# Fitting a minibinder to a Tsukamurella LPD29 domain

How do you grip a surface that offers both grease and charge? On this LPD29 domain-containing protein from Tsukamurella, the site runs from small helical residues (A56, A57, G60) and F61 to a loop bearing W69 and L72, with K18, E51, R55 and D67 scattered among them.

Target sequence: MSTTEKISTTDTAKLVRKALRAQWPTEKFGVRRPHQSTWRLEIRWTNGPTEAEVRAATVGFIGCRTDRWGALTTHVYEVEGIHYIRTVDLATYQRIAAALVGQNTPRIAPEGLAVKIQTMTHIEHIRHELRQYGDPRQTVTFHGRAVAARRNDLAAAVDHVIETTPITTPSK

The starting binder, 74 residues long: SSLFSEIDDKLLKEFANGNIEFVKKYGLTKEDLKSSELEFRLTDKGIYAKFKGKIYKIIDGESYEITKEELESE

Folding the sequences together gives this model.
Amino acid sequence: MSTTEKISTTDTAKLVRKALRAQWPTEKFGVRRPHQSTWRLEIRWTNGPTEAEVRAATVGFIGCRTDRWGALTTHVYEVEGIHYIRTVDLATYQRIAAALVGQNTPRIAPEGLAVKIQTMTHIEHIRHELRQYGDPRQTVTFHGRAVAARRNDLAAAVDHVIETTPITTPSK
Amino acid sequence: SSLFSEIDDKLLKEFANGNIEFVKKYGLTKEDLKSSELEFRLTDKGIYAKFKGKIYKIIDGESYEITKEELESE
């Protein structure tokens, strides 16, 4: 017969902070209950591990089914969901964007764009600029009509690199 | 004594690392990570996972599939 302990969302936040600090000791994570929620946590960080990595490290703290686990003593977290909010800073975005632009110059991107990116001060302005550059021949057929697949522009490419790349070392 | 009172930083690191290594080993997707078919448990006998009806024990970041009978005999 298993024994089940209930762990409050407040206590779970403490465990999550400790687990994240133990796994990534040089990163800063904000772990909080939005609006004093009794069932949700929010985890915020800048750069650092990917959302996938943080999710993998913390999914074990989401409340589980009431199924028995043999004779094991286990626990049930009152947390039902975790919201993950990763951002990247301007310098990191610039570095990744400039690298991708350089790899695609002159075929897709104009000469000088990678240098221009290093002078821009707002990520959203850089993203907007990069949306203009893609392979115009990339289309999909939808109900018999060709539809442009804008997911292959340079802005989407930068976003994909960010999503899949941990940023846990100092800037280069 | 309570399982919660016995959870220290080292145990939490082992749990988080075991979960991460499990996800890497089996190539779990973002959708798998959100699925109710994935569970990790920190217990008085160690770290366990259930995924798509299979049960695993996780030791030092290595996962070993076990049977339901083996789980019940813990």

Every structure here was predicted, and every effect reflects a computed assessment of the interface rather than a measurement.

## N17R, N19Q and K30I

Binder N17 and N19 only grazed the target, while K30 paired with target E51 but sat near the like-charged R55. Compared with the start, these mutations were predicted to enhance affinity, and were kept. Q19 hydrogen-bonded to the backbone of target A57 and G60, while R17 stayed peripheral. Glutamine's longer reach may have helped, as may removing the repulsion at position 30, despite the lost salt bridge.

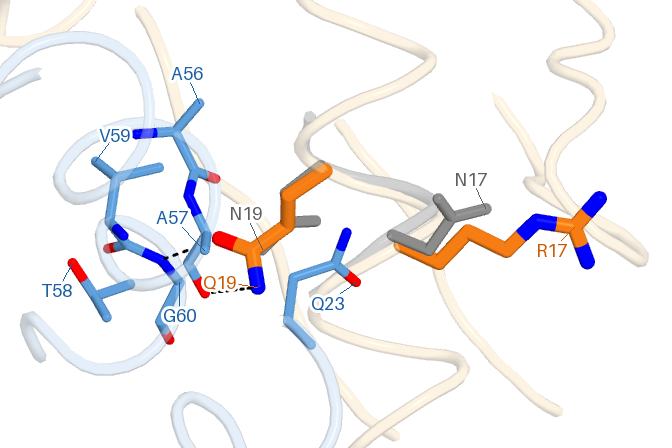
N19Q and N17R near target Q23 and A56 to G60, with old side chains gray, new ones orange and target residues blue. These views use one predicted model apiece and draw its polar contacts as dashes; the description keeps to bonds found in a majority of the models.

## L12Y, Q19I and L42H

Binder L12 lay against target L15, K18, A19 and F61, Q19 held its new hydrogen bonds, and L42 contacted target H75. In a word, the prediction was worse, and by far. No reliable pose emerged. Isoleucine cannot make glutamine's side-chain hydrogen bonds, but any of the three could be responsible.

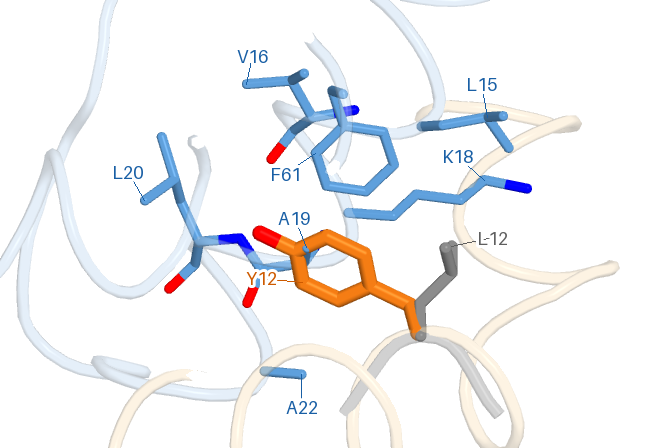
L12Y, overlaid on the earlier pose, near target L15, K18, A19 and F61.

## L11Q, E39R and E74Q

Binder L11 had no lasting contact, E39 rested on target C64 and W69, and E74 brushed target L72. With these mutations, the modelled association seemed to improve, giving a new best design so far. R39 added a salt bridge to target D67, Q74 settled against L72, and Q11 stayed clear. Putting a positive charge beside an aspartate plausibly contributed.

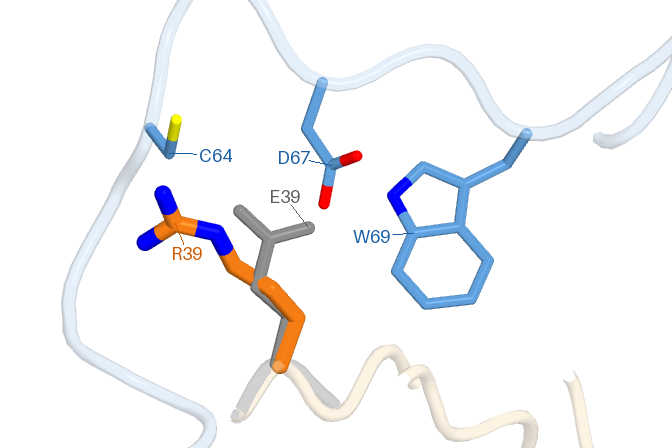
E39R beside target C64, D67 and W69.

## L3F and A16L

Binder L3 touched target E5 and H75, and A16 touched target A57. The predicted binding verdict was strongly unfavorable, and the pair was dropped. F3 lost its footing, while L16 spread across target A19, Q23, A57 and F61. Leucine may have crowded the neighboring helices, though the loss at position 3 could also matter.

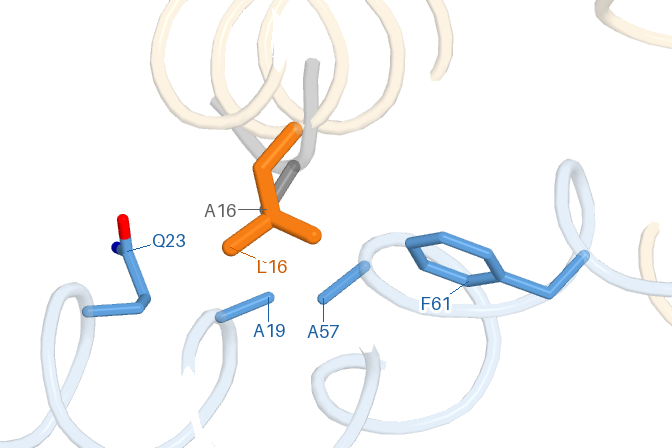
A16L among target A19, Q23, A57 and F61.

## A16F, R41M and A49Q

Binder A16 sat on target A57, R41 lay along target W69 and T74, and A49 skimmed W69. Swapping in these three left a much weaker predicted binder. M41 and Q49 made similar contacts to their predecessors. F16 reached target A19, L20 and Q23, but binder L12, K13 and I20 each lost a contact, again suggesting crowding.

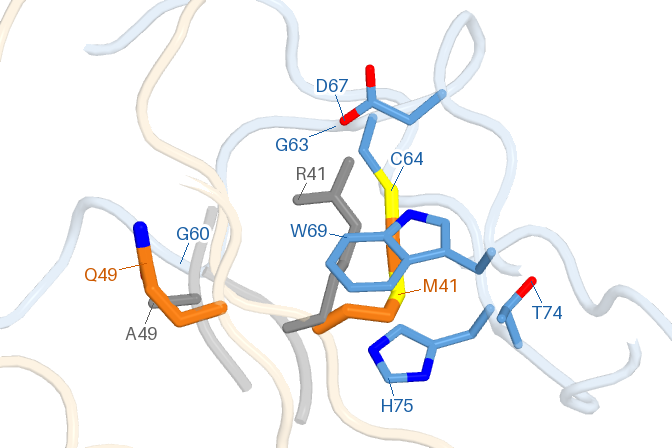
R41M and A49Q near target D67, W69 and T74.

## I20N, R39T and R41Y

Binder I20 covered target Q23, W24, A56 and A57, R39 paired with target D67, and R41 leaned on target W69. Against the best design so far, this variant was predicted to reduce affinity sharply. It had no dependable pose, perhaps because it surrendered a nonpolar anchor and two positive charges together.

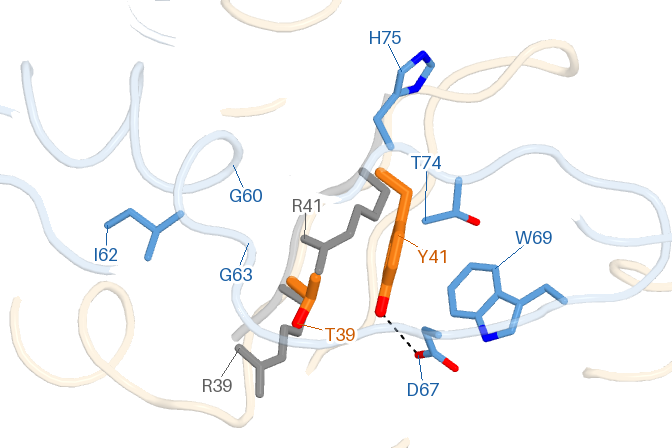
R41Y and R39T near target D67, W69 and T74.

## L12V and V23F

Binder L12 touched target L15, K18, A19 and F61, and V23 touched target A56. The one-word forecast was neutral, so the best design so far stood. V12 kept all but F61, and F23 still met A56. Both positions apparently allowed some change in nonpolar size.

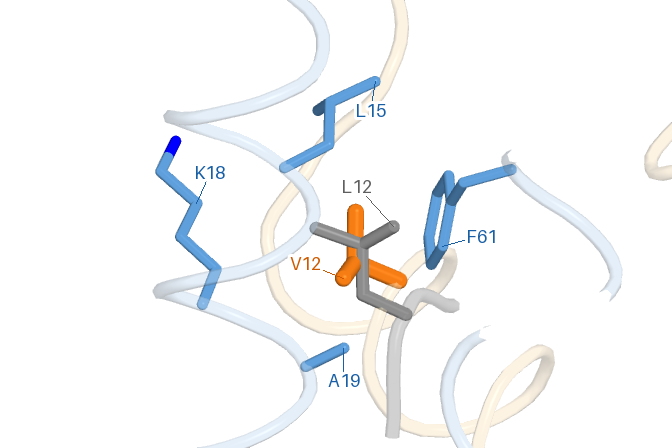
L12V beside target L15, K18, A19 and F61.

## L71F and E72A

Binder L71 rested on target W69 and L72, while E72 grazed target G70 and A71. The computed association seemed to hold, and neither mutation was adopted. F71 covered the same pair, suggesting that either greasy side chain could serve, while binder A72 gave up only marginal contact.

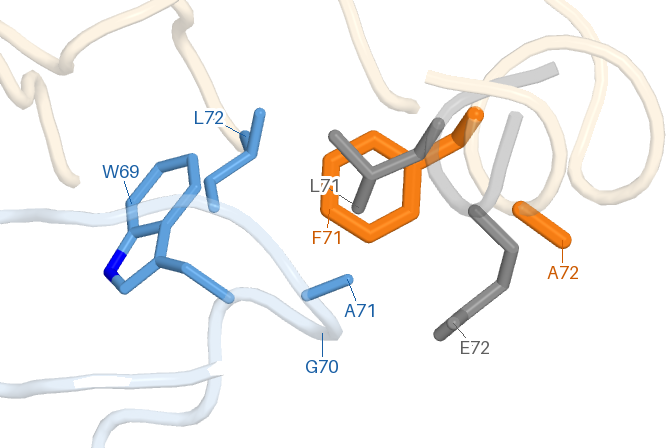
L71F and E72A by target W69, G70, A71 and L72.

## I7M and Q19I

Binder I7 touched target H75, and Q19 hydrogen-bonded to the backbone of target A57, V59 and G60. The predicted verdict was heavily unfavorable, and the model could not place the binder reliably. Both variants with Q19I had now lost their pose, pointing toward those hydrogen bonds without isolating them.

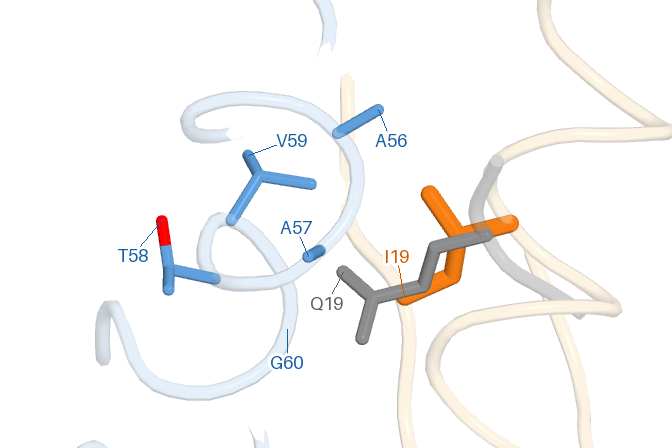
Q19I beside target A56 to G60.

## S1Y and A49F

Binder S1 hydrogen-bonded to target E5, and A49 lay at the fringe of target W69. These swaps gave a far weaker binder in the model. Y1 let go, though binder S2 and L3 picked up E5. F49 remained marginal, and Q19 lost its bond to target V59. These small shifts do not explain so large a drop.

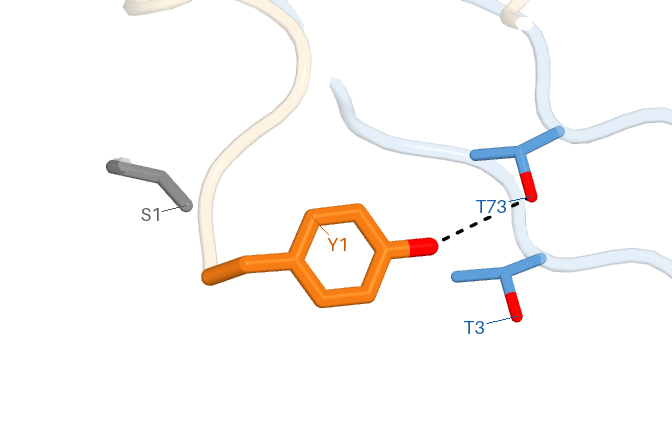
S1Y near target T3 and T73, with the old binder overlaid on the new pose.

## L12Y, K13F and I30E

Binder L12 occupied its patch around target L15 and F61, K13 touched target A22, and I30 touched target A52. Relative to the best design so far, this set was predicted to cut affinity steeply. Y12 left target K18 and A19 for Y77 and H75, and F13 added target Q23. E30 landed near target E51 and E163, so repulsion probably contributed, although tyrosine at 12 was also a repeat suspect.

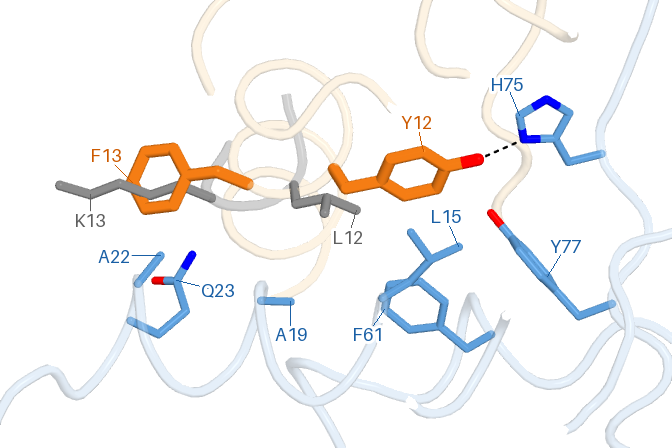
L12Y and K13F near target L15, A22, Q23, F61, H75 and Y77.

## A16V and S36P

Binder A16 touched only target A57, and S36 had no regular partner. The prediction, in a word, was better, and this became the best design so far. V16 reached both A57 and F61 on the target, perhaps filling a space too tight for leucine or phenylalanine. P36 stayed off the interface but may have stiffened its loop, and binder L38 gained target V59.

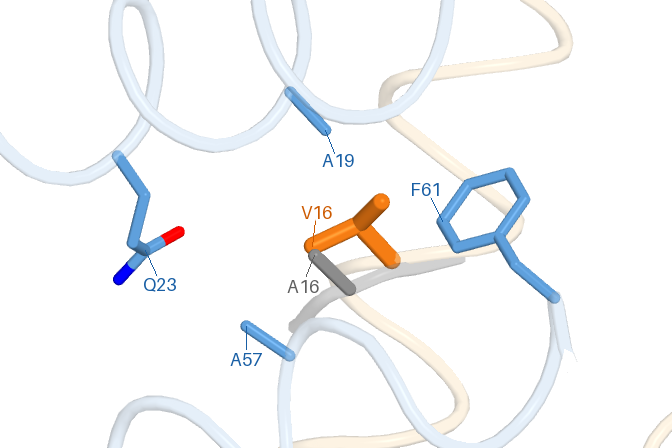
A16V among target A19, Q23, A57 and F61.

## F15L, K34A and L71T

Binder F15 lay on target G60 and F61, K34 against the like-charged target R55, and L71 on target W69 and L72. The modelled association seemed to deteriorate, and the variant was set aside. All three replacements made only glancing contact. Lost packing may have outweighed any relief from repulsion.

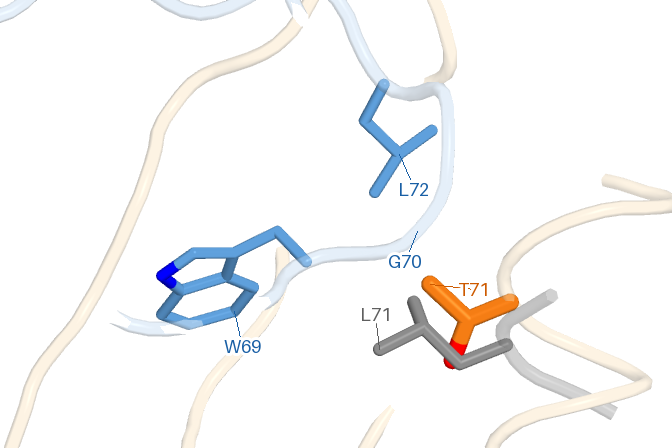
L71T beside target W69, G70 and L72.

## F15I and A49G

Binder F15 again started on target G60 and F61, with A49 skirting target W69. The computed binding verdict was neutral, leaving the best design so far in place. I15 made no persistent contact and G49 stayed marginal. The ring at 15 thus looked dispensable, shifting suspicion for the previous decline toward L71T or K34A.

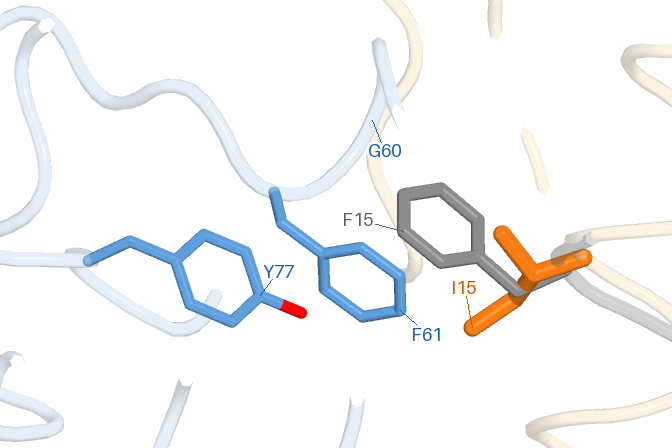
F15I near target G60, F61 and Y77.

## I30A, R41F and L42I

Binder I30 touched target E51 and R55, R41 now paired with target D67 while resting on W69, and L42 grazed target T73 to H75. Swapping in this trio left a much weaker predicted binder. A30 lost contact, I42 stayed peripheral, and F41 kept W69 but not the salt bridge. Lost charge pairing and packing were both plausible causes.

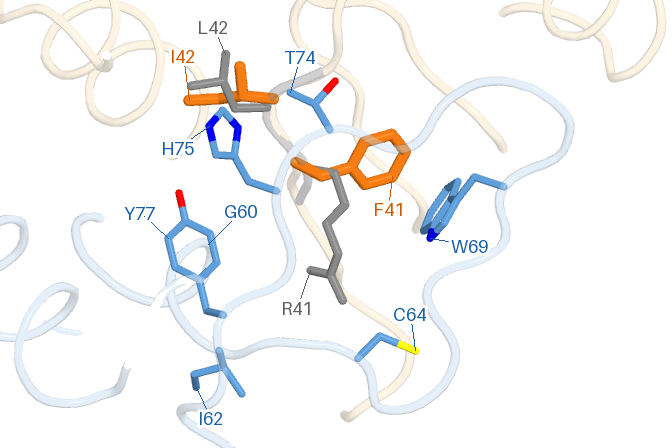
R41F and L42I near target W69, T74, H75 and Y77.

## The resulting design

The best design overall carried N17R, N19Q, K30I, L11Q, E39R, E74Q, A16V and S36P. It was predicted to bind far better than the start, with a confidently modelled interface.

Its sequence: SSLFSEIDDKQLKEFVRGQIEFVKKYGLTIEDLKSPELRFRLTDKGIYAKFKGKIYKIIDGESYEITKEELESQ

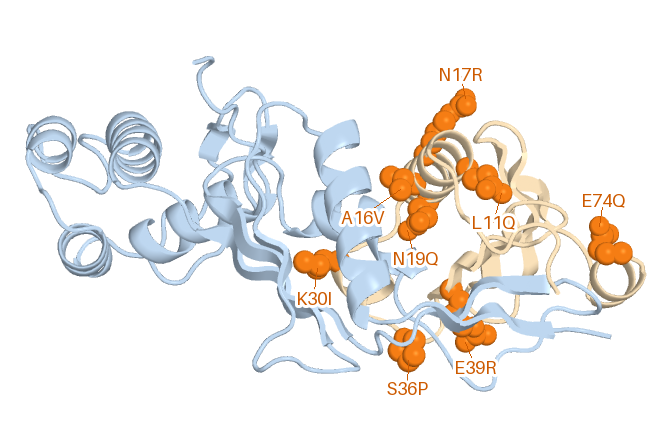
The final complex, with the target pale blue, the binder pale orange and mutated side chains as orange spheres.

## What this target wants

Along the target's helices, the predictions favor modest nonpolar side chains at binder positions 12, 16 and 20, covering target A19, A56, A57 and F61. Among them, they favor glutamine at 19 to hydrogen-bond with the backbone of target V59 and G60. Isoleucine suits binder position 30, between the target's oppositely charged E51 and R55.

At the target's loop, they favor arginines at binder 39 and 41 facing D67, and leucine or phenylalanine at binder 71 over W69 and L72. Binder F40 on target V59 and G60, Y48 on W69 and L72, and D44 bonded to T73 also carry the modelled interface, though none was varied.

The predictions argue against tyrosine at binder position 12, anything bulkier than valine at 16, isoleucine at 19, glutamate or alanine at 30, and uncharged replacements at 41. Because mutations always came in groups, each of these preferences remains an inference.